Engineer: The target is a PadR family transcriptional regulator, with this sequence: MENNAQLLKGVLEYCVLRLIEKEPTYGYEIVMQLKQVGFAEISESTLYPLLLRLEQQEKVTVERRPSPKGPSRKYYVITERGTDSLLDFQQEWNRLCGLVEKIFREDRR

The starting minibinder is: SSPDVEARIAGLIGFVEKQERLLREMRRAPAEEKPEILFRIDFTGSMLGHFAQQDIDAVARSGDREGLRYLRRVVDRLFARAQEIRDAADALM

Analyst: All structures and outcomes here are computational predictions, and none comes from an assay.

Engineer: What does H50Y+Q83W do, in the binder's second and third helices?

Analyst: The pair is predicted to be severely damaging. Y50 keeps the histidine's contact with target Y28 and adds M32. Q83 hydrogen bonds to the backbone and side chain of target S72, whereas W83 only rests against R65, P66 and S72. Losing those bonds may matter, but the edits cannot be judged separately, and neither is kept.

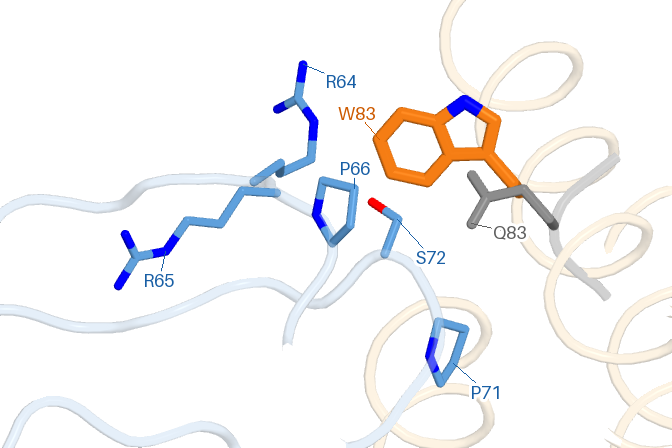
Q83W is shown with the old side chain gray, the new one orange, and target R64, R65, P66, P71 and S72 blue. Throughout, dashed lines are the polar contacts of just the one model drawn; the text follows the consensus of the predictions, so the two can differ.

Engineer: How about R40P, in the second helix?

Analyst: It is predicted to be tolerated, with no real change, so the start remains the best design so far. Arginine and proline both just graze target E44. Proline usually strains a helix, but no cost is apparent here.

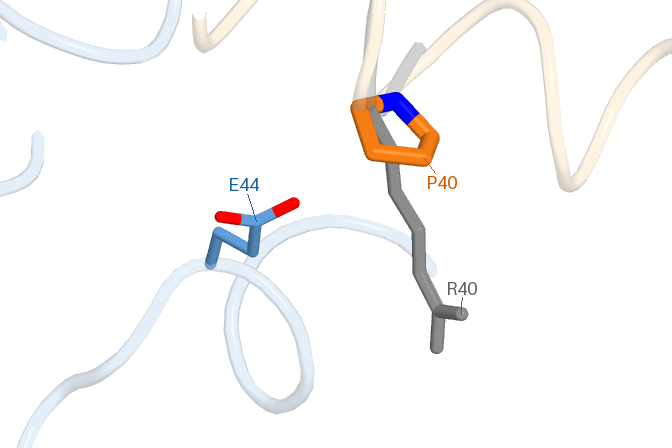
R40P is shown beside target E44.

Engineer: And G45D, further along that helix?

Analyst: That edit is predicted to be damaging and is dropped. Glycine hardly reaches target P71, while aspartate lies against it, and binder R40 gains a salt bridge to target E44. These added contacts do not explain the decline, though placing a charge against a nonpolar ring may be costly.

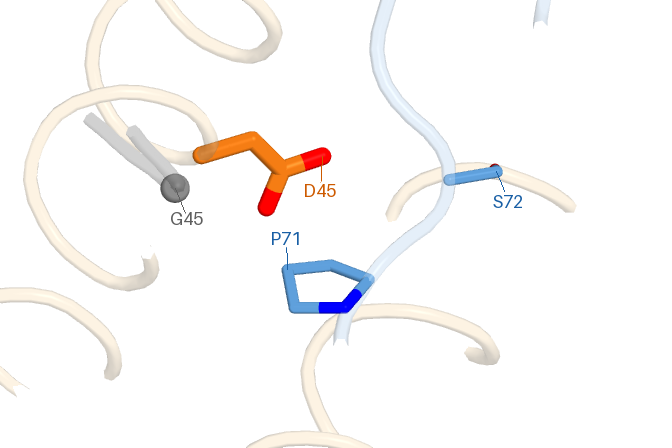
G45D is shown with target P71 and S72.

Engineer: What happens next door, with S46Q?

Analyst: S46Q is predicted to be advantageous, making this the best design so far. Serine sits against target Y26 and Y28 and hydrogen bonds to R73. Glutamine touches all three and trades that bond for hydrogen bonds to the backbone of target G27 and Y28. Its extra length probably brings a polar tip within reach of that backbone.

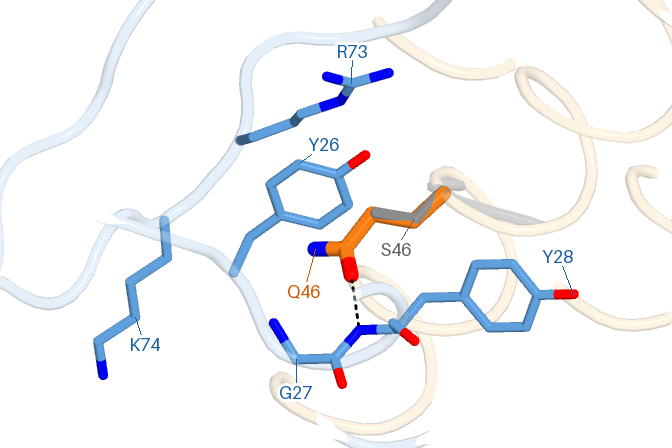
S46Q is shown among target Y26, G27, Y28, R73 and K74.

Engineer: With Q46 in place, what does Q83E do?

Analyst: It is predicted to be tolerated, without a gain, so Q83 stays. Glutamate keeps the bond to the target S72 backbone, adds one to its side chain and forms a salt bridge with target R64. That arginine also gains binder D87 and D90 as partners but loses D42, so the exchanges may offset each other.

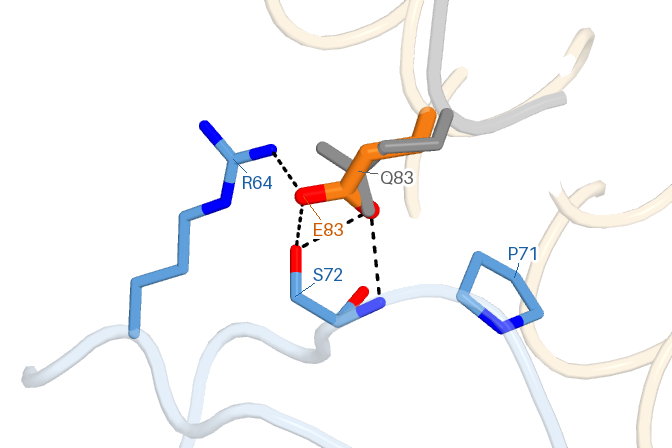
Q83E is shown near target R64, P71 and S72.

Engineer: What about G49Q, in the second helix?

Analyst: The variant is predicted to be tolerated, about level with the best design so far, and is not kept. Glycine scarcely meets target K69. Glutamine hydrogen bonds to target S67 and R73 and to the backbone of K69 and P71, while lying against G70 and P71. The contacts do not explain why this brings no benefit.

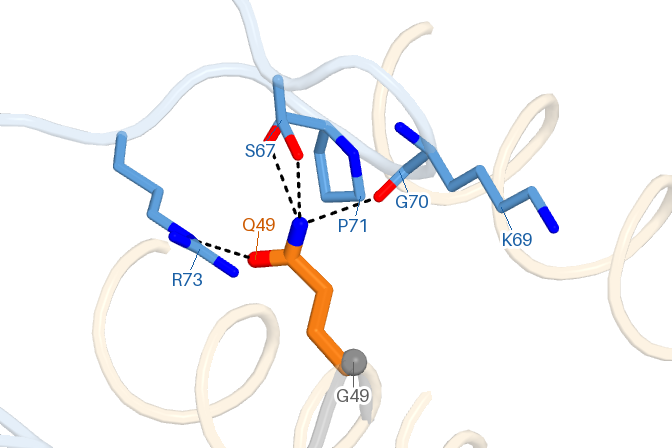
G49Q is shown with target S67, K69, G70, P71 and R73.

Engineer: How does Q46R+G49Q fare?

Analyst: Together they are predicted to be highly damaging. Q46 bonds to the backbone of target G27 and Y28, but the variant cannot be placed reliably on the target, so its contacts are unknown. Since G49Q alone is tolerated, suspicion falls on R46 or the combination. Arginine may be too long, and its charge may be unwelcome near target R73 and K74.

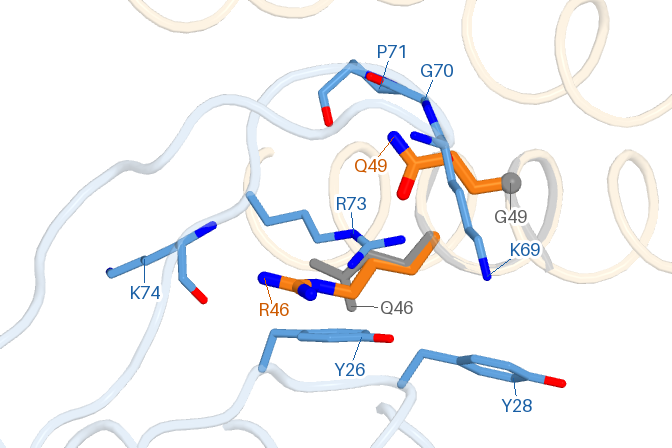
Q46R+G49Q is overlaid on the earlier design's pose, near target Y26, Y28, K69, P71, R73 and K74.

Engineer: And Q46W by itself?

Analyst: This is predicted to be severely damaging, so Q46 stays. No trustworthy bound arrangement emerges. Tryptophan might seem a natural partner for target Y26 and Y28, but its rigid bulk probably cannot fit there or reproduce glutamine's bonds to the backbone.

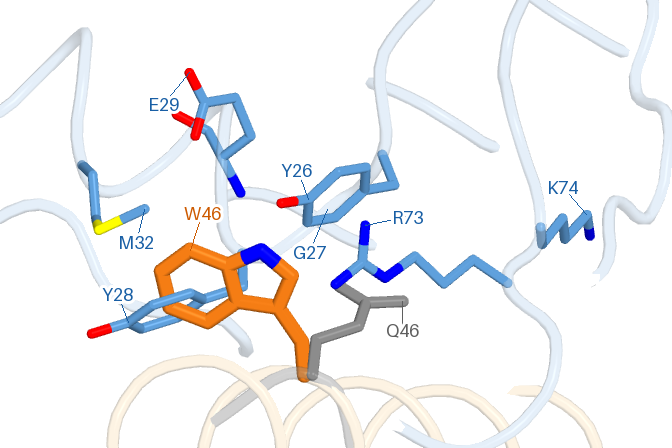
Q46W is superimposed on the earlier design's pose, among target Y26, G27, Y28, E29, M32, R73 and K74.

Engineer: What comes of G45Q+Q46E?

Analyst: The pair is predicted to be tolerated, with little difference, and is not carried forward. Q45 leans on target P71, which glycine only brushes. E46 loses glutamine's contact with target R73 but retains Y26, Y28 and the bonds to the G27 and Y28 backbone. Glutamate has nearly the same shape and also accepts hydrogen bonds, which may be what position 46 needs.

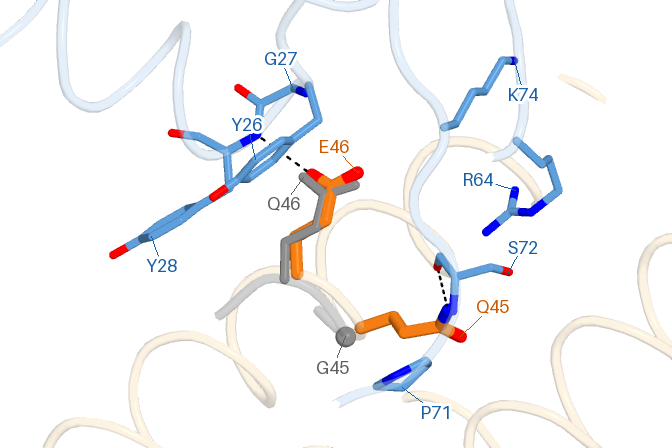
G45Q+Q46E is shown with target Y26, G27, Y28, R64, P71, S72 and K74.

Engineer: What does F39R do, earlier in the second helix?

Analyst: It is predicted to be very damaging. F39 nestles against target E44, L47, Y48 and L51, a largely hydrophobic patch on a helix. With arginine, the binder has no dependable placement. Target E44 could in principle pair with it, but a flexible, charged chain is probably a poor substitute for a ring against leucines and tyrosine.

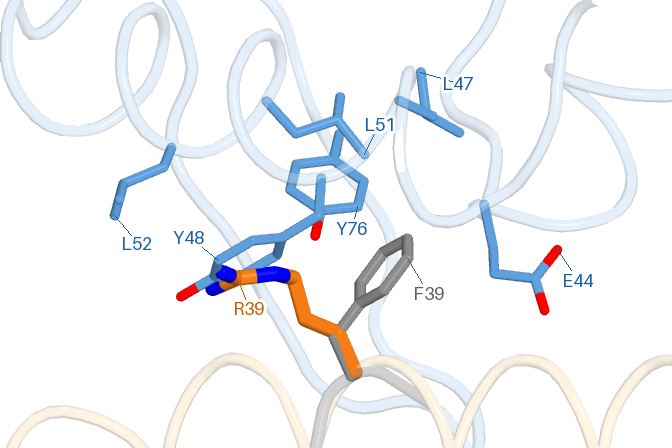
F39R is laid over the earlier design's pose, beside target E44, L47, Y48, L51, L52 and Y76.

Engineer: How about E36Y+Q46E, both in that binder helix?

Analyst: This variant is predicted to be advantageous and becomes the best design so far. E36 touches target Y48, while Y36 covers both S45 and Y48. E46 preserves the bonds to the backbone of target G27 and Y28. The tyrosine plausibly extends the packing beside binder F39, but neither edit appears alone, so the credit belongs to the pair.

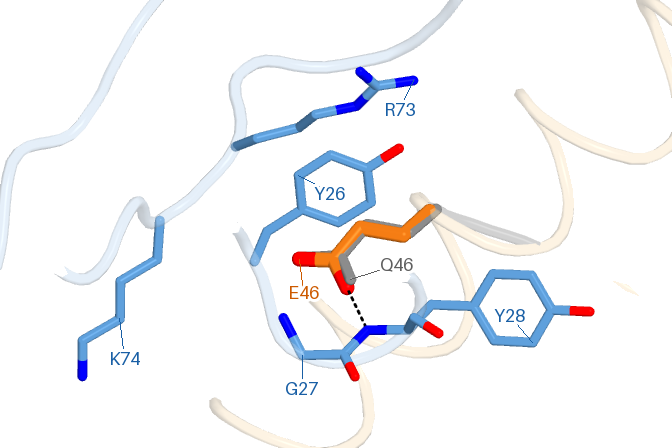
Q46E is shown with target Y26, G27, Y28, R73 and K74.

Engineer: From there, what about Y36K+E46R?

Analyst: The combination is predicted to be strongly damaging, so Y36 and E46 remain. It replaces both the ring against target S45 and Y48 and the side chain bonded to G27 and Y28, and the resulting pose is too uncertain to read. That echoes the earlier R46 variant, although K36 may contribute.

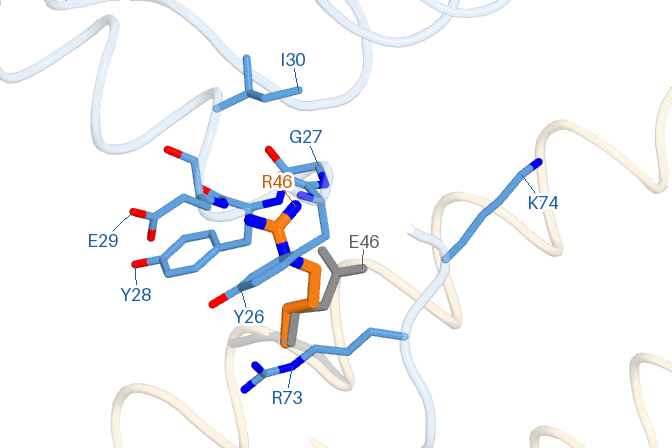
E46R is overlaid on the earlier design's pose, with target Y26, G27, Y28, E29, I30, R73 and K74.

Engineer: And F43N, in the middle of the second helix?

Analyst: F43N is predicted to be severely damaging. Phenylalanine fits against target G27, Y28, V31 and E44. Asparagine still touches G27 and E44, and hydrogen bonds to E44 and the Y28 backbone, but gives up the packing on Y28 and V31. The new bonds apparently cannot replace that buried nonpolar surface, and F43 stays.

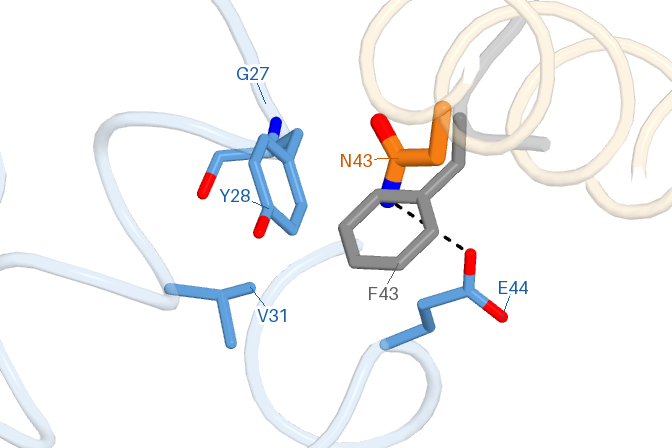
F43N is shown among target G27, Y28, V31 and E44.

Engineer: What is the outcome for F39I+D42N?

Analyst: These edits are predicted to be highly damaging and are discarded. Isoleucine keeps target Y48 and L51 but loses phenylalanine's contacts with E44 and L47. N42 gives up aspartate's salt bridge to target R64 and only skims K74. Binder Y36 also shifts from target S45 and Y48 to L52. Lost packing, lost charge pairing or both could be responsible.

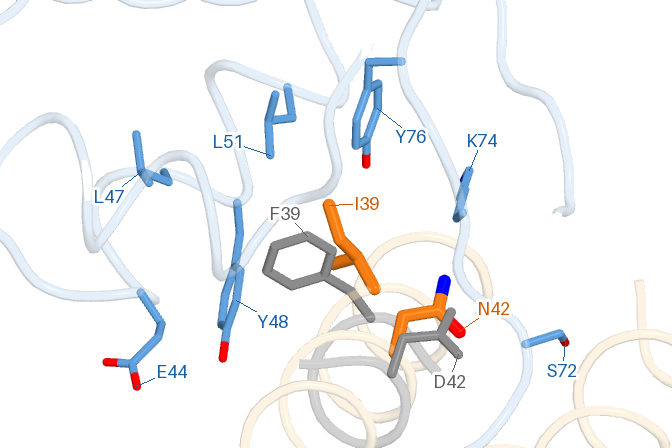
F39I+D42N is shown with target E44, L47, Y48, L51, S72, K74 and Y76.

Engineer: What about F39M alone?

Analyst: Methionine is also predicted to be very damaging, so F39 is retained. M39 reaches target Y48, L51 and L52 but misses E44 and L47, and binder Y36 again leaves target S45 and Y48. Taken with arginine and isoleucine, this suggests that the patch favors a broad, flat ring, and that hydrophobicity alone is not enough.

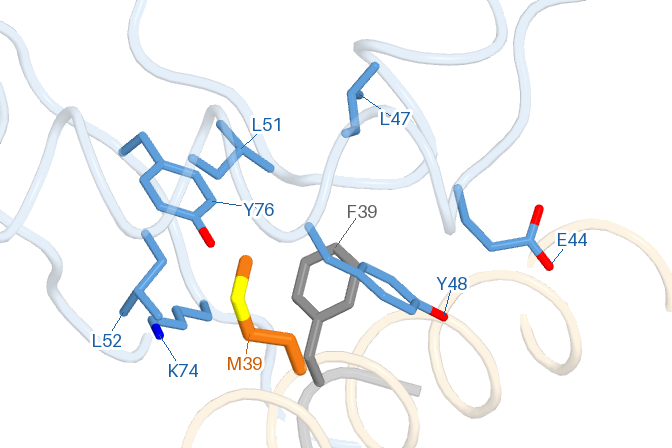
F39M is shown beside target E44, L47, Y48, L51, L52, K74 and Y76.

Engineer: How does R86I do, in the third helix?

Analyst: It is predicted to be advantageous and is kept. R86 lies against target R64, putting like charges close together. Isoleucine rests on target P71 instead. Binder F79 also gains contact with P71, and binder D42 adds a salt bridge to target K74. Relief of repulsion and better nonpolar packing probably both help.

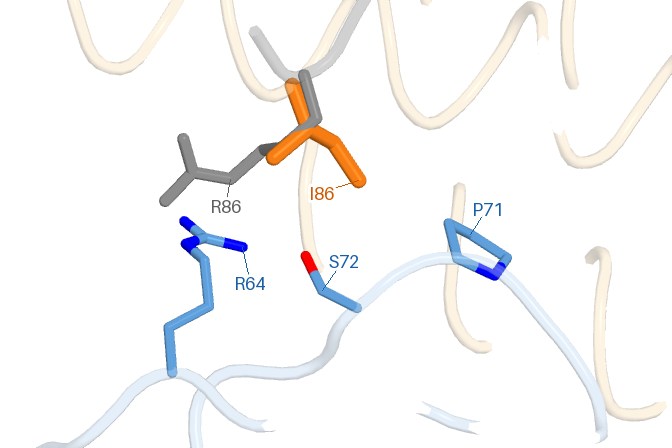
R86I is shown near target R64, P71 and S72.

Engineer: Which design is best overall?

Analyst: The one carrying E36Y+S46E+R86I relative to the start. It is predicted to bind far better than the start, and its interface is modelled with confidence. Its sequence is: SSPDVEARIAGLIGFVEKQERLLREMRRAPAEEKPYILFRIDFTGEMLGHFAQQDIDAVARSGDREGLRYLRRVVDRLFARAQEIIDAADALM

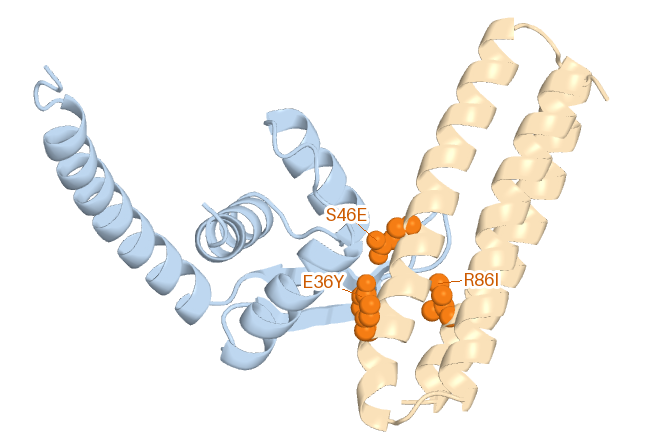
The final complex is shown with the target pale blue, the binder pale orange, and side chains that differ from the start as orange spheres.

Engineer: So what does this target want from a binder?

Analyst: The predictions favor aromatic packing along the binder's second helix, with F39 against target L47, Y48 and L51, and F43 against target Y28 and V31. At binder position 46 they favor glutamine or glutamate, bonded to the backbone of target G27 and Y28. Binder Y36, against target S45 and Y48, is favored in combination with E46. In the third helix, they prefer nonpolar isoleucine at 86, beside target P71. Binder D42 and D90 pair with target R64, and binder Q83 bonds to target S72, though their separate contributions are uncertain.

The predictions argue against swapping either of those phenylalanines for a polar or non-aromatic side chain, against tryptophan and probably arginine at 46, against aspartate at 45, and against a positive charge facing target R64. Extra hydrogen bonds alone, as at binder positions 49 and 83, need not improve predicted binding.